The binder covers a patch of the target where the faces of several β-strands meet the loops between them, a surface that mixes charged, polar and hydrophobic side chains. The target is an RCK C-terminal domain-containing protein from Streptomycetaceae, possibly a single domain of it, and the binder is an antibody Fv. All structures and binding effects described here are computed, not measured.

Target: MMKALEAPHPKIEIVQVDSAGSDLLAVVVRCLATTQVGARFRCVGRHGRPVDLALAEIRRSPQAVVTEVDPPHGAHFVFTGAGADDLQFKAGDVLRGINPGA

Starting design: VH: QVQLQQSGAELMKPGASVKISCKATGYEKQLTSIEWVKQRPGHGLEWIGEITPQLEDINYNEKFKGKATFTADTSSNTAYMQLSSLTSEDSAVYYCARSTLLGLTLKDYWGQGTSVTVSS VL: DIKMTQSPSSMYASLGERVTITCKASQDIKSELSWFQQKPGKSPKTLIYRTSFLHDGVPSRFSGSGSGQDYSLTISSLEYEDMGIYYCLQNFGDPKTFGSGTKLEIK

Computed backbone of the complex, before any changes:
């Protein structure tokens, strides 16, 4: 039973947007709940268009690539997803997602 | 180009503390960490730890916890490492290195080094 | 700590020769490996990060390869300016750890 406990849903706060392209979004975040590479975040872009982001990379620093991050740490996230450039995140925005594989 | 300027050589007595500075001449708003490395003749290179000021995050090599303390002053683009309770084992050249993620490209620059000599 | 075993500890090579230096990690480091060059009296200089990415300003005769536990740095055609000590560093584990270095000298 203890080994079967569900991991908490990933939760992040946007600190800043570093770059945004049509299929790629790089952001600095503060981790609010454990977040893993492969996590999915369903967002709504301009005019209500859905955007499904997949977390492709987590860095704890420019050179420290990791597979997950826990609170209260900050991190640099690279997301992929069609329509990522339609998102207009601001500092303080909070996102919730789903970690891979549960 | 970013250049790192470290403070000058220090001759110290056992038991004292020393504070080494590492100033960047350029300013970048990109994610940046400052790493500290110890080099003793015959002992190679040792990673002391890193500070990432934008994230208020510090990671010490456990071997150096209690020995080294990192701080940063983002307004002056300067990072500091303090070494406490100095012994002859602390005699070394200390480097800072600045790593910045510019887009997806890593920029990694090293300071010129600071020699610390602890007399017996 | 992840131990980095670097080979050889020193070597002599001729101008124009292909040179290979290796690092073996005590566990899988997921290609998170950097290479540095240090000349006498100078600070280290980053050559390669994440196994194979060339740092800005590094000549294309330098290349890196490997995966898992086994990594190498290759100089395709040795130049006089390449003399110095080469170090690897793994960035995967905590703490980060360096190899012991390879001193490269020209005959």
């Amino acid at each position: 039973m203890m080994k079967a406990l569900e991991a908490p849903h990933p939760k992040i706060e946007i600190v800043q947007v570093d770059s945004a392209g049509s299929d790629l979004l790089a952001v600095v975040v503060r981790c609010l709940a454990t977040t893993q590479v492969g996590a999915r975040f369903r967002c709504v872009g301009r005019h209500g268009r859905p955007v499904d982001l997949a977390l492709a990379e987590i860095r704890r620093s420019p050179q420290a690539v990791v597979t997950e991050v826990d609170p209260p740490h900050g991190a640099h996230f690279v997301f992929t997803g069609a329509g990522a450039d339609d998102l207009q995140f601001k500092a303080g925005d909070v996102l919730r997602g789903i970690n891979p594989g549960a | 180009q970013v250049q790192l300027q470290q403070s000058g050589a220090e001759l110290m007595k056992p038991g004292a503390s020393v504070k080494i500075s590492c100033k960047a001449t350029g300013y970048e708003k990109q994610l940046t960490s400052i790493e500290w490395v110890k080099q003793r003749p015959g002992h190679g290179l040792e990673w002391i730890g890193e500070i990432t000021p934008q994230l208020e995050d510090i990671n010490y090599n456990e071997k150096f916890k209690g020995k080294a303390t990192f701080t940063a002053d983002t307004s002056s683009n300067t990072a500091y490492m303090q070494l406490s309770s100095l012994t002859s084992e602390d005699s070394a050249v200390y480097y800072c290195a600045r790593s910045t993620l510019l887009g997806l490209t890593l920029k990694d620059y090293w300071g010129q080094g600071t020699s610390v000599t602890v007399s017996s | 700590d992840i131990k980095m075993t670097q080979s050889p500890s020193s070597m002599y090579a001729s101008l124009g020769e292909r040179v290979t230096i290796t690092c073996k990690a005590s566990q899988d480091i997921k290609s998170e490996l950097s290479w540095f060059q240090q000349k006498p009296g100078k600070s280290p200089k980053t050559l390669i990060y994440r196994t194979s990415f060339l740092h800005d300003g590094v000549p294309s005769r330098f290349s890196g390869s490997g995966s898992g536990q086994d990594y190498s740095l290759t100089i395709s055609s040795l130049e006089y300016e390449d003399m110095g000590i080469y170090y690897c560093l793994q960035n995967f584990g905590d703490p980060k750890t360096f190899g012991s270095g390879t001193k490269l000298e020209i005959k």

Residues are numbered sequentially along each chain, not by an antibody convention. Binder residues are labelled heavy-chain or light-chain; all others belong to the target. Each mutant is made from the working design, the best so far, and compared with it.

The first mutant changes the heavy chain: L to F at position 31, K to S at 107 and D to S at 108. The leucine rests on S61, P62 and H76, the lysine has no steady contact, and the aspartate hydrogen-bonds to Q63. Adding these mutations should make predicted binding weaker. No reliable pose emerges, and the blame cannot be divided.

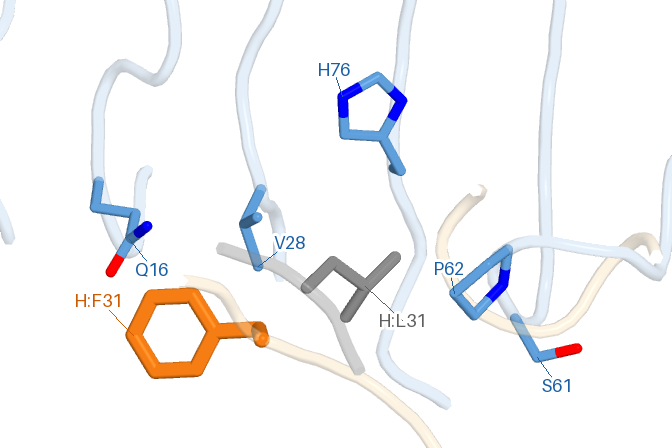
Heavy-chain L to F at 31, overlaid on the earlier pose near S61, P62 and H76, with the old side chain gray, the new orange and target residues blue. Dashes in these pictures mark polar contacts in a single prediction; the discussion ignores those that don't recur across predictions.

The next mutant has L to E at heavy-chain position 55, L to V at 101 and D to S at 108. Heavy-chain L55 lies against G74 and A75, L101 against R59, P62 and H76, and D108 bonds to Q63. The predicted effect on binding is negative, and the pose is uncertain. Removing heavy-chain D108 is common to both mutants, which makes it a suspect, though an unproven one.

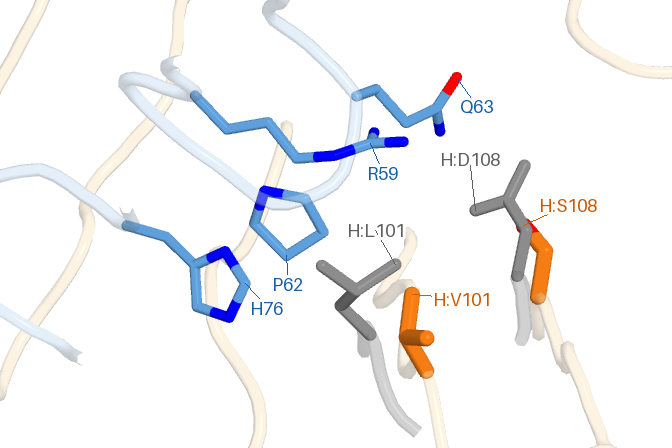
Heavy-chain L to V at 101 and D to S at 108, overlaid on the earlier pose beside R59, P62, Q63 and H76.

S to G at heavy-chain position 33 removes a small side chain that touches P62. Put simply, this binder is expected to stick less tightly. It finds no dependable pose; glycine may leave a gap beside the proline or loosen the binder's loop.

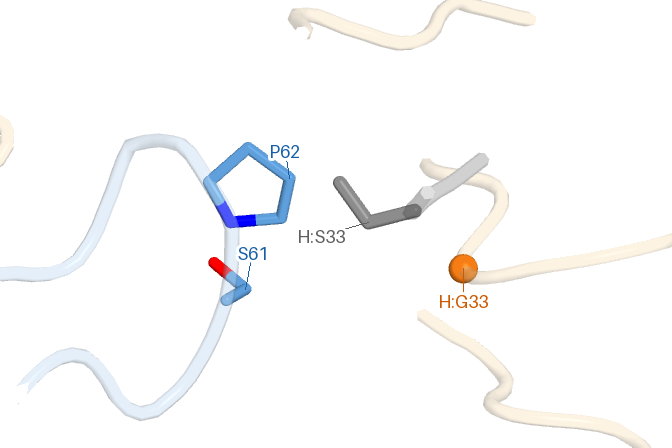
Heavy-chain S to G at 33, overlaid on the earlier pose by S61 and P62.

E to N at light-chain position 32 replaces a glutamate lying against V65. On this prediction, the mutation would make binding weaker. The pose is unresolved, so lost reach and lost charge remain equally plausible causes.

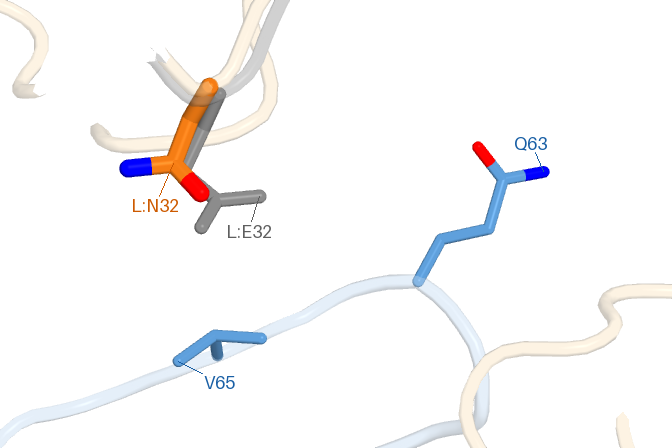
Light-chain E to N at 32, overlaid on the earlier pose near Q63 and V65.

Another mutant combines L to F at heavy-chain positions 31 and 101 with N to T at light-chain position 91. Both leucines touch P62 and H76, while the asparagine only grazes Q63. Incorporating the three is predicted to boost affinity, and they enter the working design. Heavy-chain F31 now also reaches R59, F101 keeps the leucine's partners, and light-chain T91 settles against Q63. Heavy-chain Q54 gains contact with V28, and light-chain K96 bonds to the Q63 backbone. Aromatic rings plausibly suit the flat faces of proline, histidine and arginine, but the credit is shared.

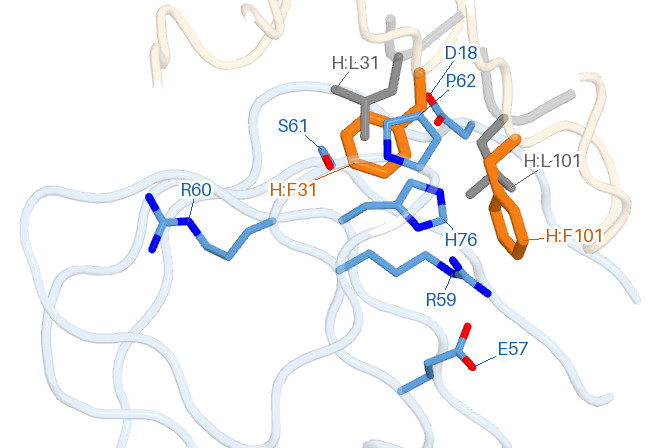
Heavy-chain L to F at 31 and 101, with R59, S61, P62 and H76.

Next come F to M at heavy-chain position 31, S to D at 33 and L to V at 55. The phenylalanine covers R59, S61, P62 and H76, the serine meets P62, and the leucine touches V28, G74 and A75. Adding these should make predicted binding much weaker. With no trustworthy pose, lost packing and a charge beside P62 are both candidate explanations.

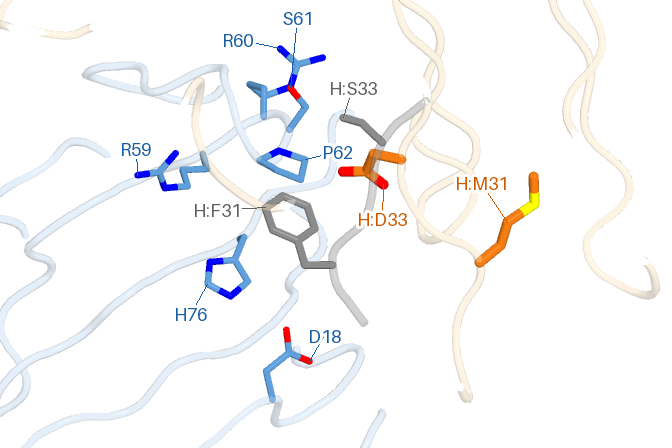
Heavy-chain F to M at 31 and S to D at 33, overlaid on the earlier pose near R59, P62 and H76.

S to Y at heavy-chain position 33 puts a large ring where serine touches P62. The computed effect on binding is strongly negative, and no convincing pose forms. Since glycine also fares poorly, this spot seems to need a side chain, but a small one.

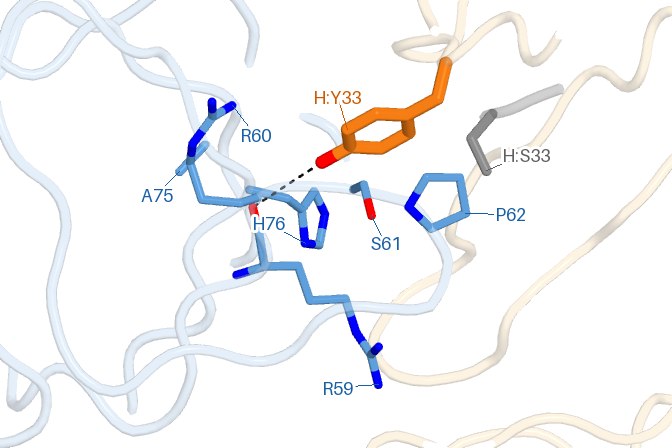
Heavy-chain S to Y at 33, with R60, S61, P62 and H76.

The following mutant carries S to E at heavy-chain position 33, S to D at heavy-chain 99 and R to K at light-chain 50. Both serines touch P62, the second also bonding to Q63, and the arginine pairs with E57 while lying near the like-charged R59. Put simply, this binder is predicted to stick far less tightly. Its pose is uncertain; burying acids against a proline may be costly, though the lysine could contribute.

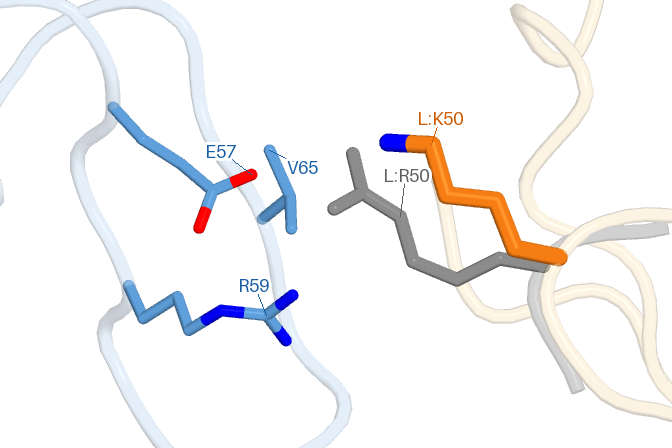
Light-chain R to K at 50, overlaid on the earlier pose beside E57, R59 and V65.

S to L at heavy-chain position 99 comes with T to S at light-chain 91 and K to L at light-chain 96. All three original residues contact Q63, the serine and lysine through hydrogen bonds. On this prediction, the mutations would make binding much weaker. No reliable pose remains, perhaps because so much around Q63 changes at once.

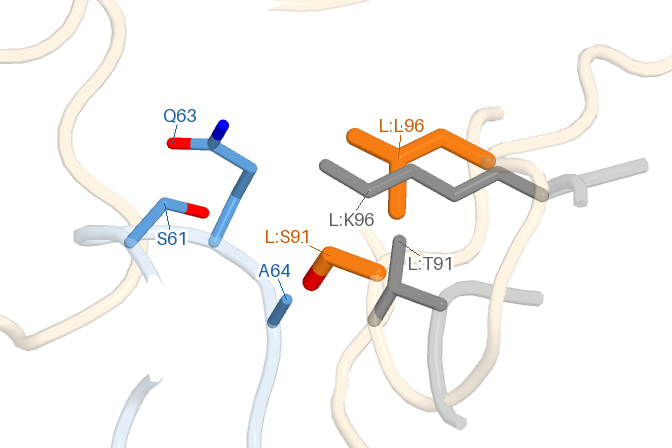
Light-chain T to S at 91 and K to L at 96, with S61, Q63 and A64.

T to S at light-chain position 91, taken alone, removes a methyl group from a residue resting on Q63. Incorporating it is expected to reduce affinity. The serine still touches Q63 and bonds to its backbone, but light-chain K96 loses its own bond there, while heavy-chain Q54 leaves V28 and L55 leaves A75. The methyl probably helps seat the binder.

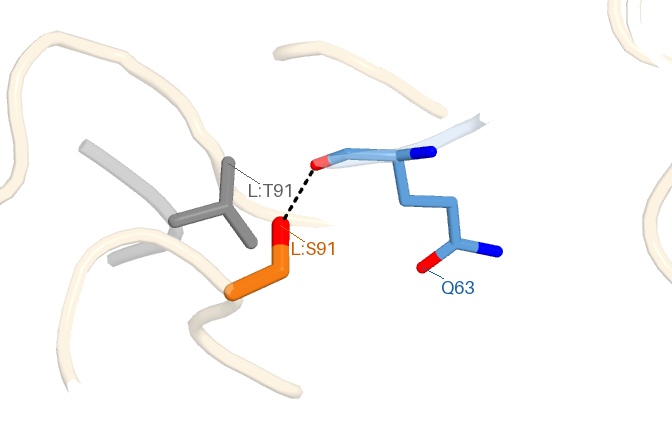
Light-chain T to S at 91, beside Q63.

K to F at light-chain position 96 replaces a lysine that lies against Q63 and bonds to its backbone. Adding it should make predicted binding much tighter, and it joins the working design. The ring covers Q63 and A64. Nearby, the salt bridge to R60 passes from heavy-chain D57 to E50, heavy-chain N59 meets R60, E35 trades its Q63 hydrogen bond for packing, and L106 leaves Q63. A broad nonpolar face, with one less positive charge near R60, seems worth more than the lost bonds.

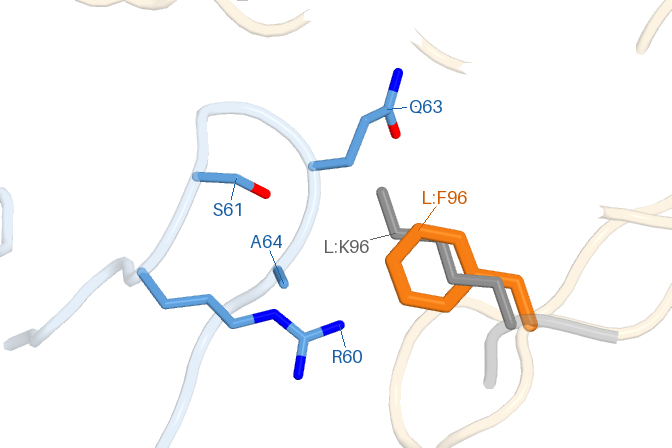
Light-chain K to F at 96, with R60, S61, Q63 and A64.

S to N at heavy-chain position 99 alters a serine that touches and hydrogen-bonds to Q63. The modelled effect on binding is negative. Asparagine contacts P62 and Q63 without that bond, and heavy-chain E35 slips off Q63. An unpaired amide may be costly here, but the contacts do not settle the matter.

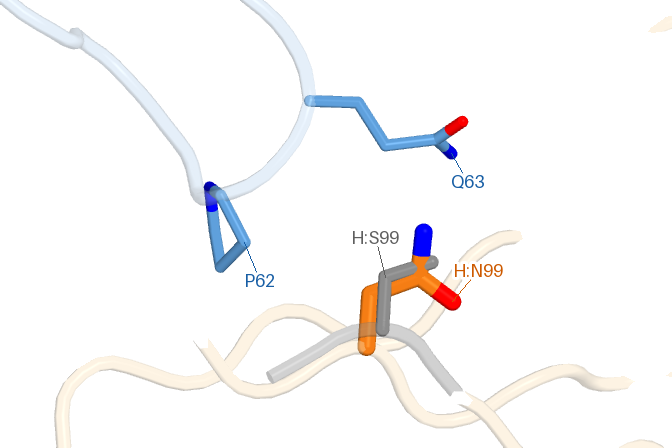
Heavy-chain S to N at 99, beside P62 and Q63.

Q to G at heavy-chain position 30 removes a side chain with no lasting target contact. Put simply, the binder is predicted to stick about as before, and the mutation is not kept. Glycine only brushes D18, and heavy-chain Q54 loses a hydrogen bond to Q16, apparently a dispensable one.

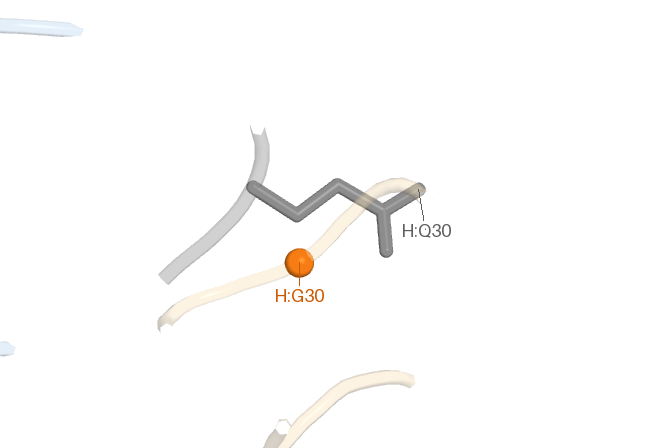
Heavy-chain Q to G at 30, with the old binder overlaid on the new pose and no target residue near enough to draw.

A further mutant joins S to A at heavy-chain position 99 with G to S at light-chain 93 and F to D at light-chain 96. The serine bonds to Q63, the glycine has no steady partner, and the phenylalanine covers Q63 and A64. On this prediction, the mutations would make binding far weaker. The pose is unresolved; exchanging the ring for a short acid is a likely cause, though not isolated.

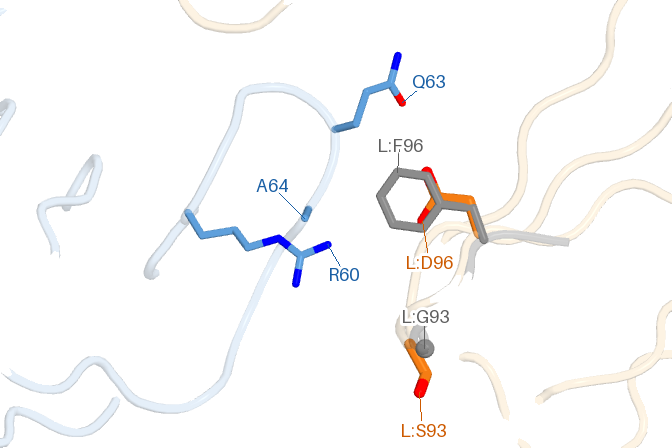
Light-chain F to D at 96 and G to S at 93, overlaid on the earlier pose near R60, Q63 and A64.

D to A at light-chain position 94 removes an aspartate that forms a salt bridge with R60. Incorporating it is predicted to reduce affinity sharply. Alanine makes no steady contact, heavy-chain E50 and N59 also lose R60, and light-chain E32 ends up near the like-charged E57. Heavy-chain D57 regains its bridge to R60, evidently without compensating. The aspartate appears to hold the arginine in place for its other partners.

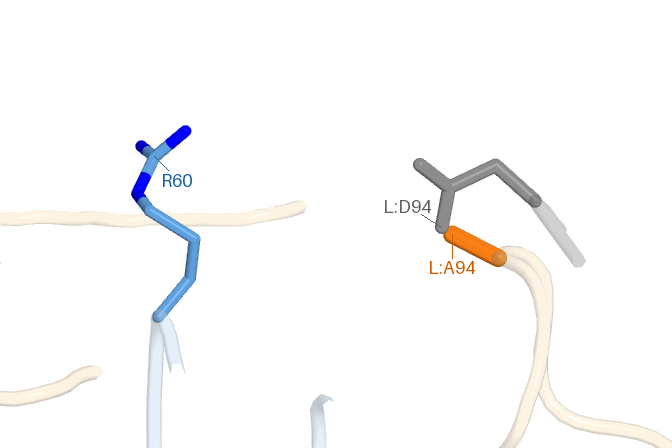
Light-chain D to A at 94, beside R60.

S to A at heavy-chain position 99, now alone, removes the hydroxyl that bonds to Q63. Adding it should leave predicted binding about the same, so the working design stands. Alanine still touches Q63, and heavy-chain L102 gains contact with D18. The hydrogen bond thus seems expendable, which points to the light-chain mutations as the trouble in the earlier combination containing this alanine.

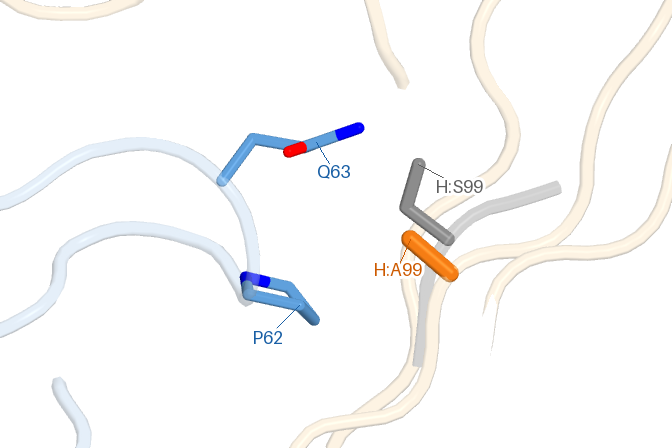
Heavy-chain S to A at 99, beside P62 and Q63.

Another mutant has K to Y at heavy-chain position 29, N to Y at 59 and S to Y at 99. The lysine grazes Q16, the asparagine rests on R60, and the serine bonds to Q63. The predicted effect on binding is positive, and all three are kept. Heavy-chain Y29 has no steady contact, Y59 lies against R60, and Y99 spans P62 and Q63. Heavy-chain F31 gains A75, T52 gains S61 and L55 shifts from A75 to V28, while E35 loses Q63 and Q54 its bond to Q16. Wider aromatic coverage of the loop may explain the gain, but no tyrosine is tested alone.

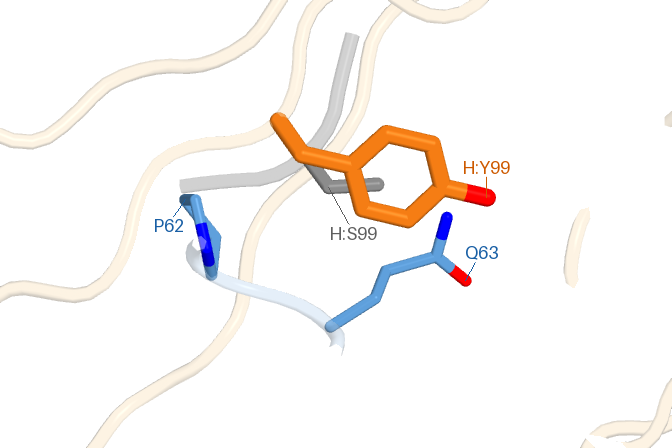
Heavy-chain S to Y at 99, beside P62 and Q63.

This last mutant is the best overall, with a confidently modelled interface and far stronger predicted binding than the start.

Final design: VH: QVQLQQSGAELMKPGASVKISCKATGYEYQFTSIEWVKQRPGHGLEWIGEITPQLEDIYYNEKFKGKATFTADTSSNTAYMQLSSLTSEDSAVYYCARYTFLGLTLKDYWGQGTSVTVSS VL: DIKMTQSPSSMYASLGERVTITCKASQDIKSELSWFQQKPGKSPKTLIYRTSFLHDGVPSRFSGSGSGQDYSLTISSLEYEDMGIYYCLQTFGDPFTFGSGTKLEIK

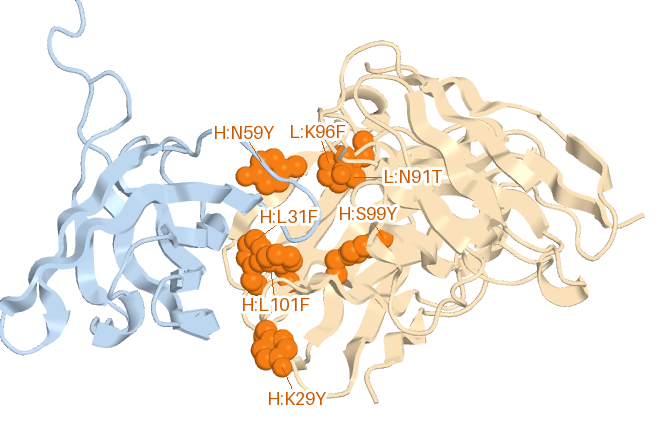
The final complex, with the target pale blue, the binder pale orange and side chains that differ from the start as orange spheres.

The predictions favor a binder that encloses the target's stretch from R59 to V65 with aromatic rings. Heavy-chain F31 and F101 cover R59, P62 and H76, heavy-chain Y99 spans P62 and Q63, and light-chain F96 covers Q63 and A64. Only the last has its benefit shown in isolation. R60 calls for acidic partners, notably light-chain D94 alongside heavy-chain E50, with heavy-chain Y59 packed against it.

The predictions also favor keeping a small serine at heavy-chain 33, threonine at light-chain 91 and glutamate at light-chain 32. Heavy-chain L55 on V28 and G74 and the bridge from light-chain R50 to E57 persist, though neither is tested alone. They disfavor glycine or bulk at heavy-chain 33, asparagine at heavy-chain 99, loss of the acid at light-chain 94 and, less certainly, new acids against P62 and Q63. Around that loop, close packing appears to matter more than any one hydrogen bond to Q63.